Building a helical minibinder against a DUF2249 protein

Our target was a DUF2249 domain-containing protein, and the chain used may be just one domain of it. The binder was a minibinder of 77 residues.

Target sequence: MTDIAETRPHIDVRLIPPPERHPRIFGMLHALPPGAAMLITSDHDPRPLQYHLQSNFSGLFGWEYLEQGPEVWRVAIERLNAAAAVGADTGSNCGCGCGGAH

Starting binder: MKASELKAESLEYKRYFKEELKKATEGSKLMLKLSVKYQIYEFAYNVERAKKKDKPAMIKLLKEFVRFANRILNLLN

In silico complex, binder last:
């Protein structure tokens, strides 16, 4: 059994005061390299975040429920590669190879 | 979530978003927009799963927060 989940960044929203939640969540999503994932733990279904990511970053993030309540909800959010999101609006010129690997 | 908790959190987020609006740069405007929209969805979800007797008060609080949030979003373009 591998411990891959232990190496992924992890935010437990239950432990974060409300004004700090947004910087932590969105800051970490911005920091994810393609192919990497982060974990979110919450006391409720984080469906609003799922909808928000799908609506505003179509095709950029994968979403997988790891635990579905009722008391503890856990999801993995994966930063998808541009190739894996073929046919979706990436929201940038990433497909043009802007300066290669950056 | 109870109506009193929604009221307290909405006041905290209003303060937070006002402060972030003052500090907003071109690079941070997008993230602030996302944060505001996300919080609308979070509060809406809390209203959806609230007890029937609490929903009318929570709906009023949500409408007030959405009005505030739309003002922030308009200032960010």
């Amino acid at each position: 059994m591998t411990d891959i989940a232990e190496t992924r960044p992890h935010i437990d929203v239950r432990l974060i005061p409300p004004p700090e939640r947004h910087p932590r969540i969105f800051g970490m999503l911005h920091a994810l390299p393609p192919g990497a994932a982060m974990l979110i733990t919450s006391d409720h279904d984080p469906r609003p975040l799922q909808y928000h990511l799908q609506s505003n970053f179509s095709g950029l993030f994968g979403w997988e429920y790891l635990e579905q309540g009722p008391e503890v909800w856990r999801v993995a959010i994966e930063r998808l590669n541009a190739a894996a999101a073929v046919g979706a609006d990436t929201g940038s010129n990433c497909g043009c190879g802007c300066g290669g690997a950056h | 979530m109870k109506a009193s908790e929604l009221k307290a959190e909405s006041l905290e987020y209003k303060r937070y978003f006002k402060e972030e609006l003052k500090k907003a740069t071109e690079g941070s405007k997008l993230m602030l927009k996302l944060s505001v929209k996300y919080q609308i969805y979070e509060f809406a979800y809390n209203v959806e799963r609230a007890k029937k007797k609490d929903k009318p008060a929570m709906i009023k609080l949500l409408k007030e927060f959405v009005r505030f949030a739309n003002r922030i979003l308009n200032l960010l373009n």

The target's site was largely helical, rich in prolines, histidines and aromatic rings. One part ran from Pro17 to His30, the other from the loop at His44 to Phe57. Every structure and outcome here came from computation, with no binding measured. Each round made substitutions in the best design so far, the incumbent, and was judged against it. The starting binder had no reliable placement on the target.

We began with Tyr16 to Phe in the binder's first helix and Lys37 to Gln in its second, a pair predicted to be harmful. It removed a hydroxyl and a positive charge, but with neither design convincingly docked, contacts offered no explanation.

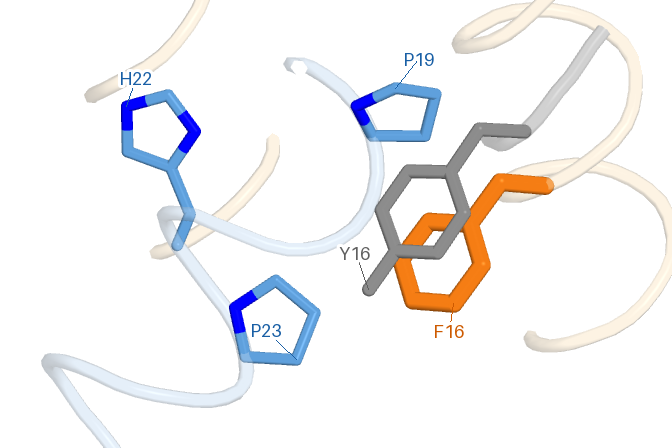
Tyr16 to Phe near target Pro19, His22 and Pro23, with the old side chain gray, the new one orange and target residues blue. Here and below, any dashes link polar atoms that lie close in one sampled model; the text goes by what most predictions agree on, which may be fewer bonds.

Round two combined Tyr13 to Leu in the first helix with Met31 to Glu in the second, and was predicted to be harmful. A ring became a smaller aliphatic group and a greasy chain became an acid. The placement stayed uncertain, and neither change could be singled out.

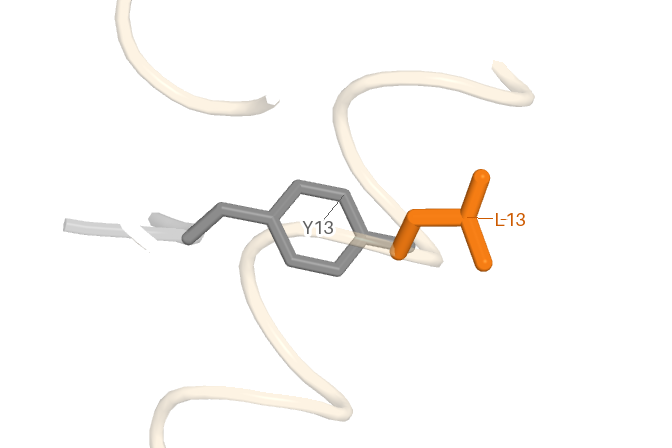
Tyr13 to Leu, with the old binder laid onto the new pose and no target residue close enough to draw.

Next came Tyr38 to Asp and Tyr45 to Asn, both in the second helix, with a harmful predicted effect. Short polar groups offer less packing surface than rings, though there was still no trustworthy interface to test that idea against.

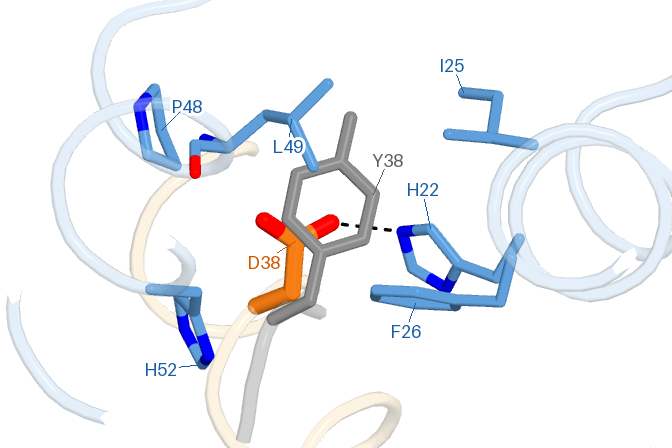
Tyr38 to Asp among target residues including His22, Phe26, Pro48, Leu49 and His52.

In round four, Glu12 to Phe and Lys37 to Ser, one in each of those helices, were predicted to be harmful. Exchanging two charges for a ring and a small hydroxyl left the docking unresolved.

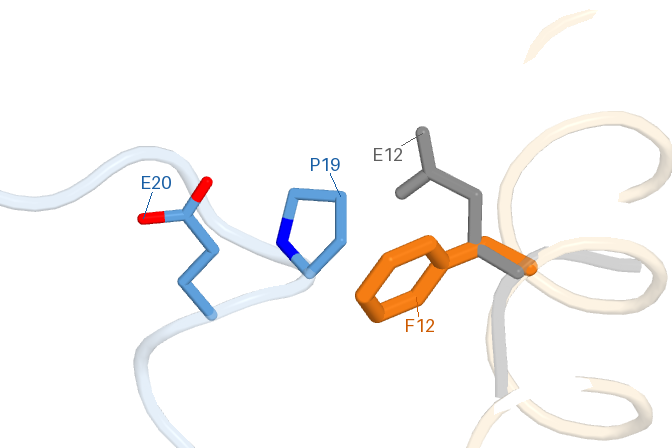
Glu12 to Phe near target Pro19 and Glu20, with the old binder laid onto the new pose.

Round five tried Lys37 to Glu with Tyr45 to Asp and was predicted to be harmless. The second helix became more acidic but found no definite seat, so this said little about either position. The starting design remained the incumbent.

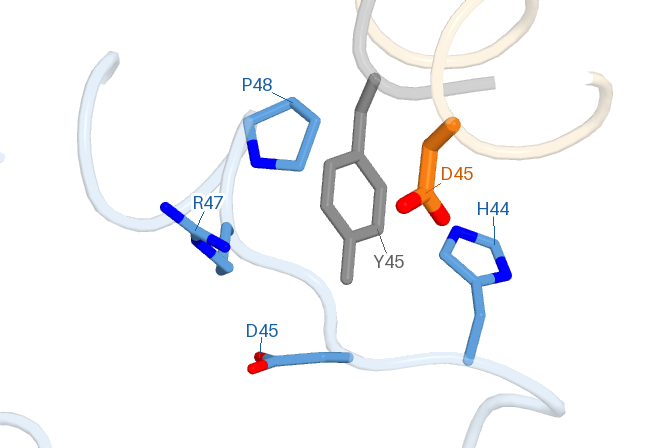
Tyr45 to Asp beside target His44, Asp45, Arg47 and Pro48.

In round six, Tyr13 to Leu and Phe43 to Ala were predicted to be very helpful. The binder now docked convincingly, with Leu13 resting against target Pro18 and Pro19, whose nonpolar rings suit an aliphatic partner. Ala43, in the second helix, made no consistent target contact, although removing its ring may have changed how the helices fitted together. Leucine had not been enough alongside Glu31 in round two, so the credit belonged to the pair. Both were carried forward.

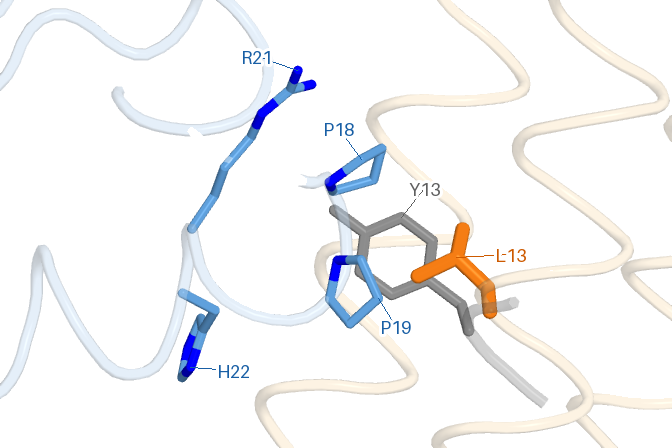
Tyr13 to Leu near target Pro18, Pro19, Arg21 and His22.

Round seven took Met31 to Glu and Ser35 to Asn, and the prediction was very harmful. In the incumbent, Met31 lay against target Phe26 and Ser35 against target His22. The variant lost its reliable placement. A carboxylate is a poor replacement for methionine beside a phenyl ring, but this round alone could not separate the substitutions.

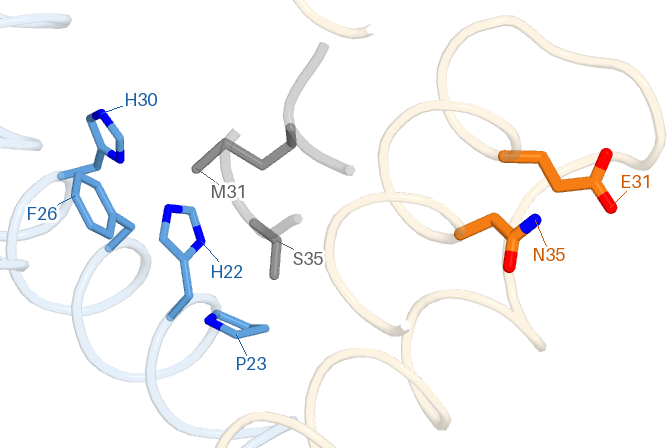
Met31 to Glu and Ser35 to Asn near target His22, Pro23, Phe26 and His30, with the variant laid onto the earlier pose.

Tyr45 to Gln, alone in round eight, was predicted to be very harmful. The tyrosine had covered target His44, Asp45, Arg47 and Pro48, where a loop meets a helix. With glutamine, the whole docking became uncertain. Once there was an interface to lose, that broad ring apparently mattered.

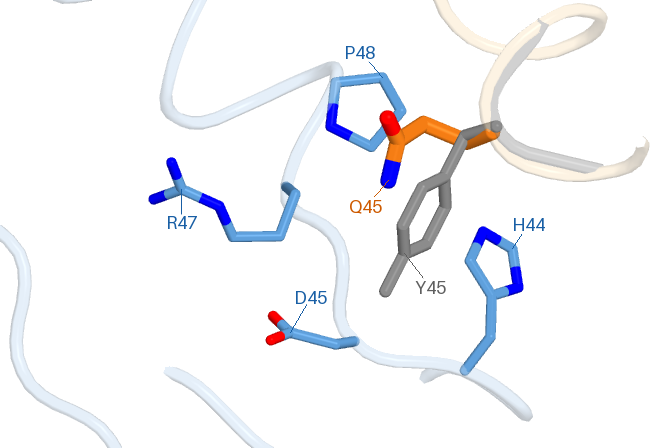
Tyr45 to Gln beside target His44, Asp45, Arg47 and Pro48, with the variant laid onto the earlier pose.

One helical turn along, Arg49 to Gln was predicted to be harmful. The arginine had leaned on target His44 and hydrogen-bonded to it. Glutamine kept no lasting contact, and binder Tyr45 lost touch with that histidine too. Arginine's reach probably helped secure this end of the interface.

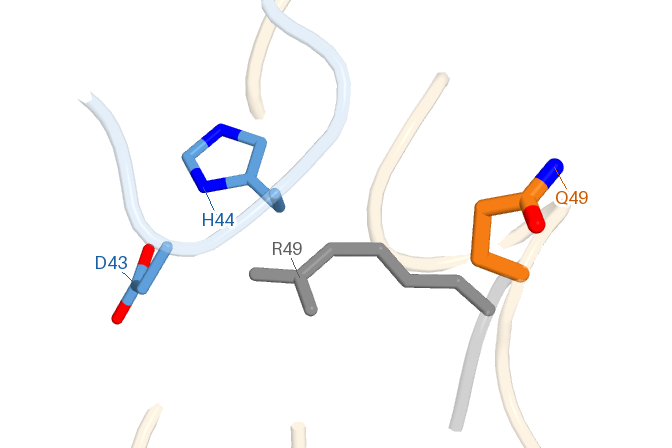
Arg49 to Gln near target Asp43 and His44.

Round ten tested Ser35 to Asn by itself, and it was predicted to be helpful. Asparagine kept serine's contact with target His22 and added a hydrogen bond to the backbone of target Pro19, plausibly because its amide reaches farther than a hydroxyl. This pointed to Glu31 as the likely trouble in round seven. Asn35 joined the incumbent.

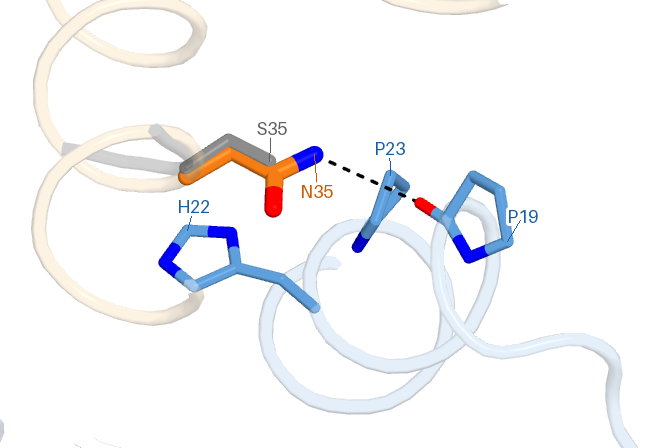
Ser35 to Asn near target Pro19, His22 and Pro23.

In round eleven, Tyr41 to Gln in the second helix was predicted to be harmless. The ring had nestled against target Pro48, Tyr51 and His52, whereas glutamine only grazed Pro48 and His52, and binder Tyr45 slipped off target Asp45. Evidently a well-packed residue could still be dispensable. With nothing gained, the incumbent kept its tyrosine.

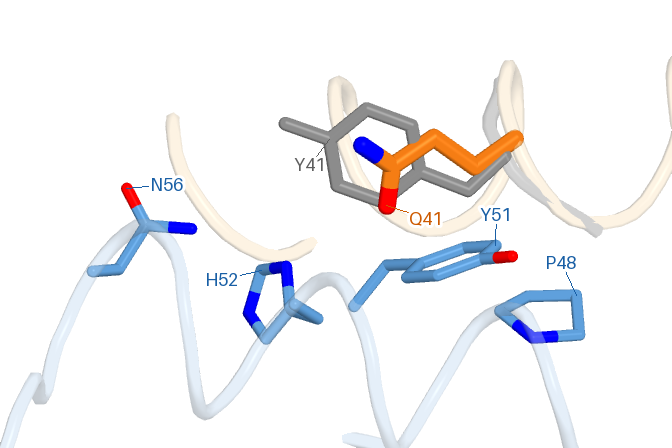
Tyr41 to Gln near target Pro48, Tyr51, His52 and Asn56.

Round twelve brought Ser4 to Ala and Gln39 to Asn, together predicted to be helpful. Position 4, early in the first helix, had no regular target contact in either form. In the second helix, Gln39 had hydrogen-bonded to the backbone of target Pro18, which the shorter asparagine merely brushed. The contacts therefore did not explain the gain. Alanine may have steadied its helix, but neither substitution was tested alone. Both were kept.

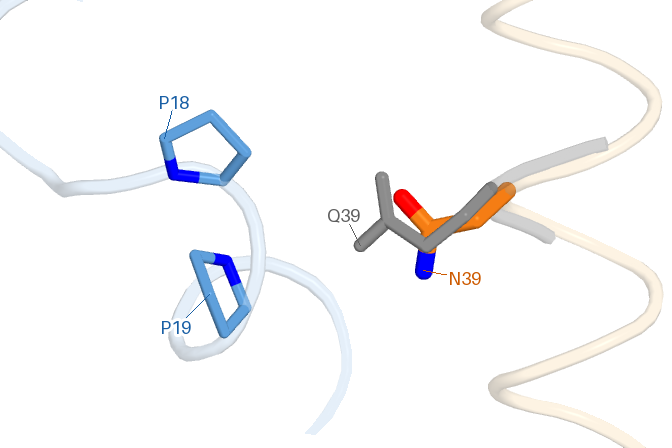
Gln39 to Asn near target Pro18 and Pro19.

Then came Glu19 to Arg in the binder's first helix, predicted to be harmless. Neither side chain engaged the target consistently, which was probably why reversing the charge mattered so little. The incumbent stood.

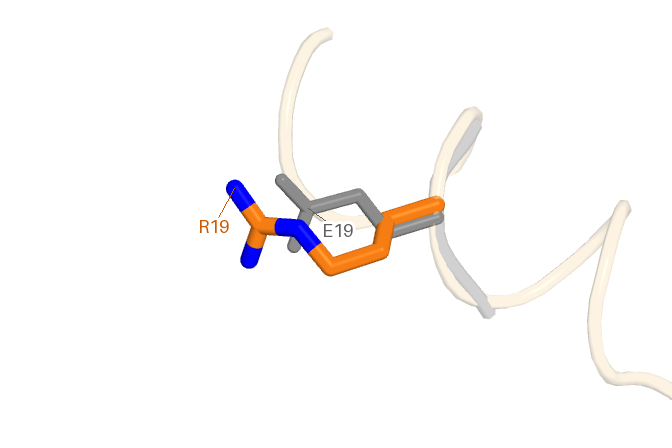
Glu19 to Arg, with no target residue close enough to draw.

For Leu13 to Tyr with Met31 to Lys, in round fourteen, the predicted effect was very harmful. Leu13 had sat on target Pro18 and Pro19, and Met31 on target Phe26, but the variant had no dependable placement. Tyrosine may have crowded the prolines, and lysine, like glutamate earlier, brought charge to a nonpolar contact. Either could have been responsible.

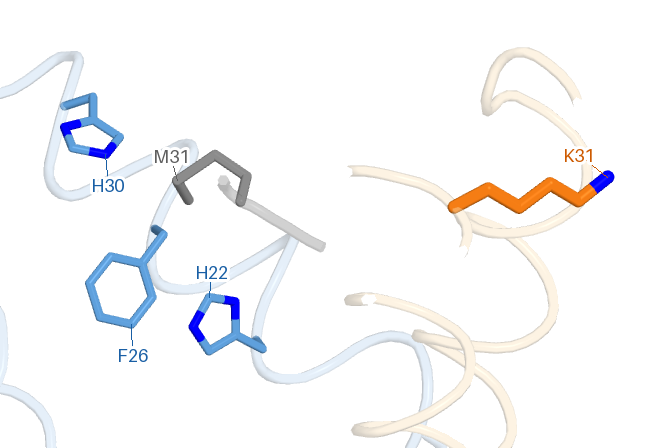
Met31 to Lys near target His22, Phe26 and His30, with the variant laid onto the earlier pose.

Round fifteen paired Tyr41 to Phe with Glu42 to Gln and was predicted to be very harmful. Phenylalanine preserved the packing against target Pro48, Tyr51 and His52. Gln42 still touched target Pro48 but lacked glutamate's hydrogen bond to target His44. Since position 41 had tolerated glutamine, suspicion fell on the lost carboxylate, a stronger acceptor than an amide, though that substitution was never isolated.

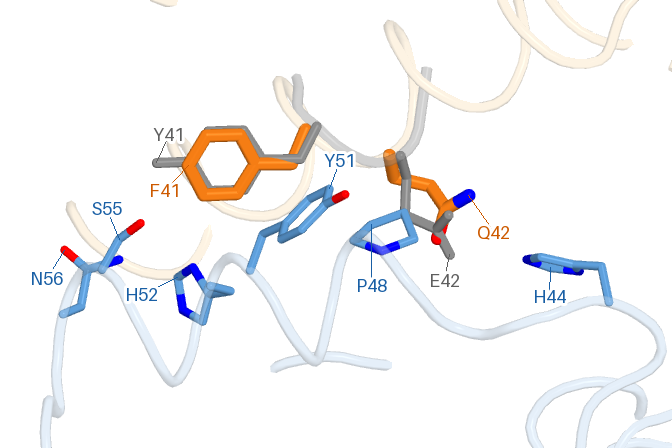
Tyr41 to Phe and Glu42 to Gln near target residues including His44, Pro48, Tyr51 and His52.

In round sixteen, Ala44 to Glu in the binder's second helix was predicted to be harmful. Neither residue held a target contact, yet binder Lys37 gained a hydrogen bond to target Asn56 while binder Tyr38 came away from target Pro48. The larger, charged side chain may have shifted the helix, at a cost the new bond did not repay.

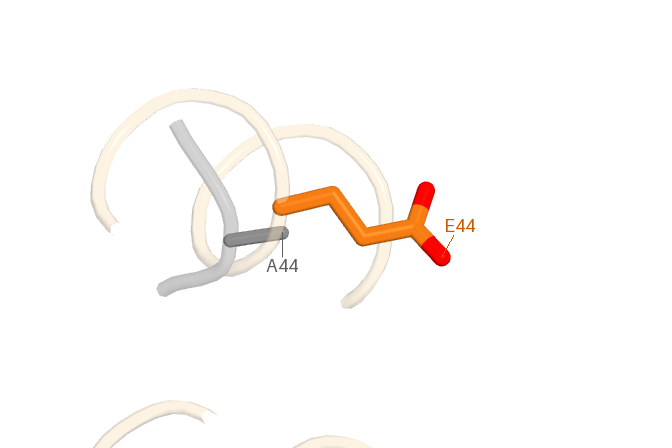
Ala44 to Glu, with no target residue close enough to draw.

That left the design from round twelve as the overall best, with a confidently modelled interface and a large predicted improvement over the start. It carried Ser4 to Ala, Tyr13 to Leu, Ser35 to Asn, Gln39 to Asn and Phe43 to Ala.

Final binder: MKAAELKAESLELKRYFKEELKKATEGSKLMLKLNVKYNIYEAAYNVERAKKKDKPAMIKLLKEFVRFANRILNLLN

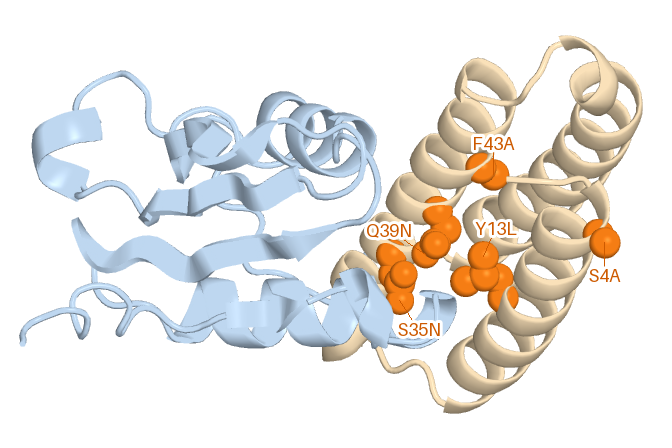
The final complex, with the target pale blue, the binder pale orange and side chains that differ from the start as orange spheres.

So what did this target want? The predictions favored nonpolar cover for its Pro18 and Pro19, supplied by binder Leu13 with Glu9, Glu12 and Tyr16 packing around it. Along the binder's second helix, they favored uncharged Met31 against target Phe26 and the small amide of Asn35 against target His22, although its backbone hydrogen bond was not seen in the final model. Binder Leu34 met target His52, Asn56 and Phe57, and binder Tyr38 spanned target His22, Pro48, Leu49 and His52, but neither was varied in a docked design.

Around target His44, the predictions favored a broad ring at binder position 45, the long reach of Arg49 and probably the acid of Glu42, the last two providing hydrogen bonds. Binder positions 19 and 41 were more forgiving. The things to avoid were glutamine at 45 or 49, glutamate at 44 and, less certainly, charge at 31, glutamine at 42 and restoring the rings at 13 and 43.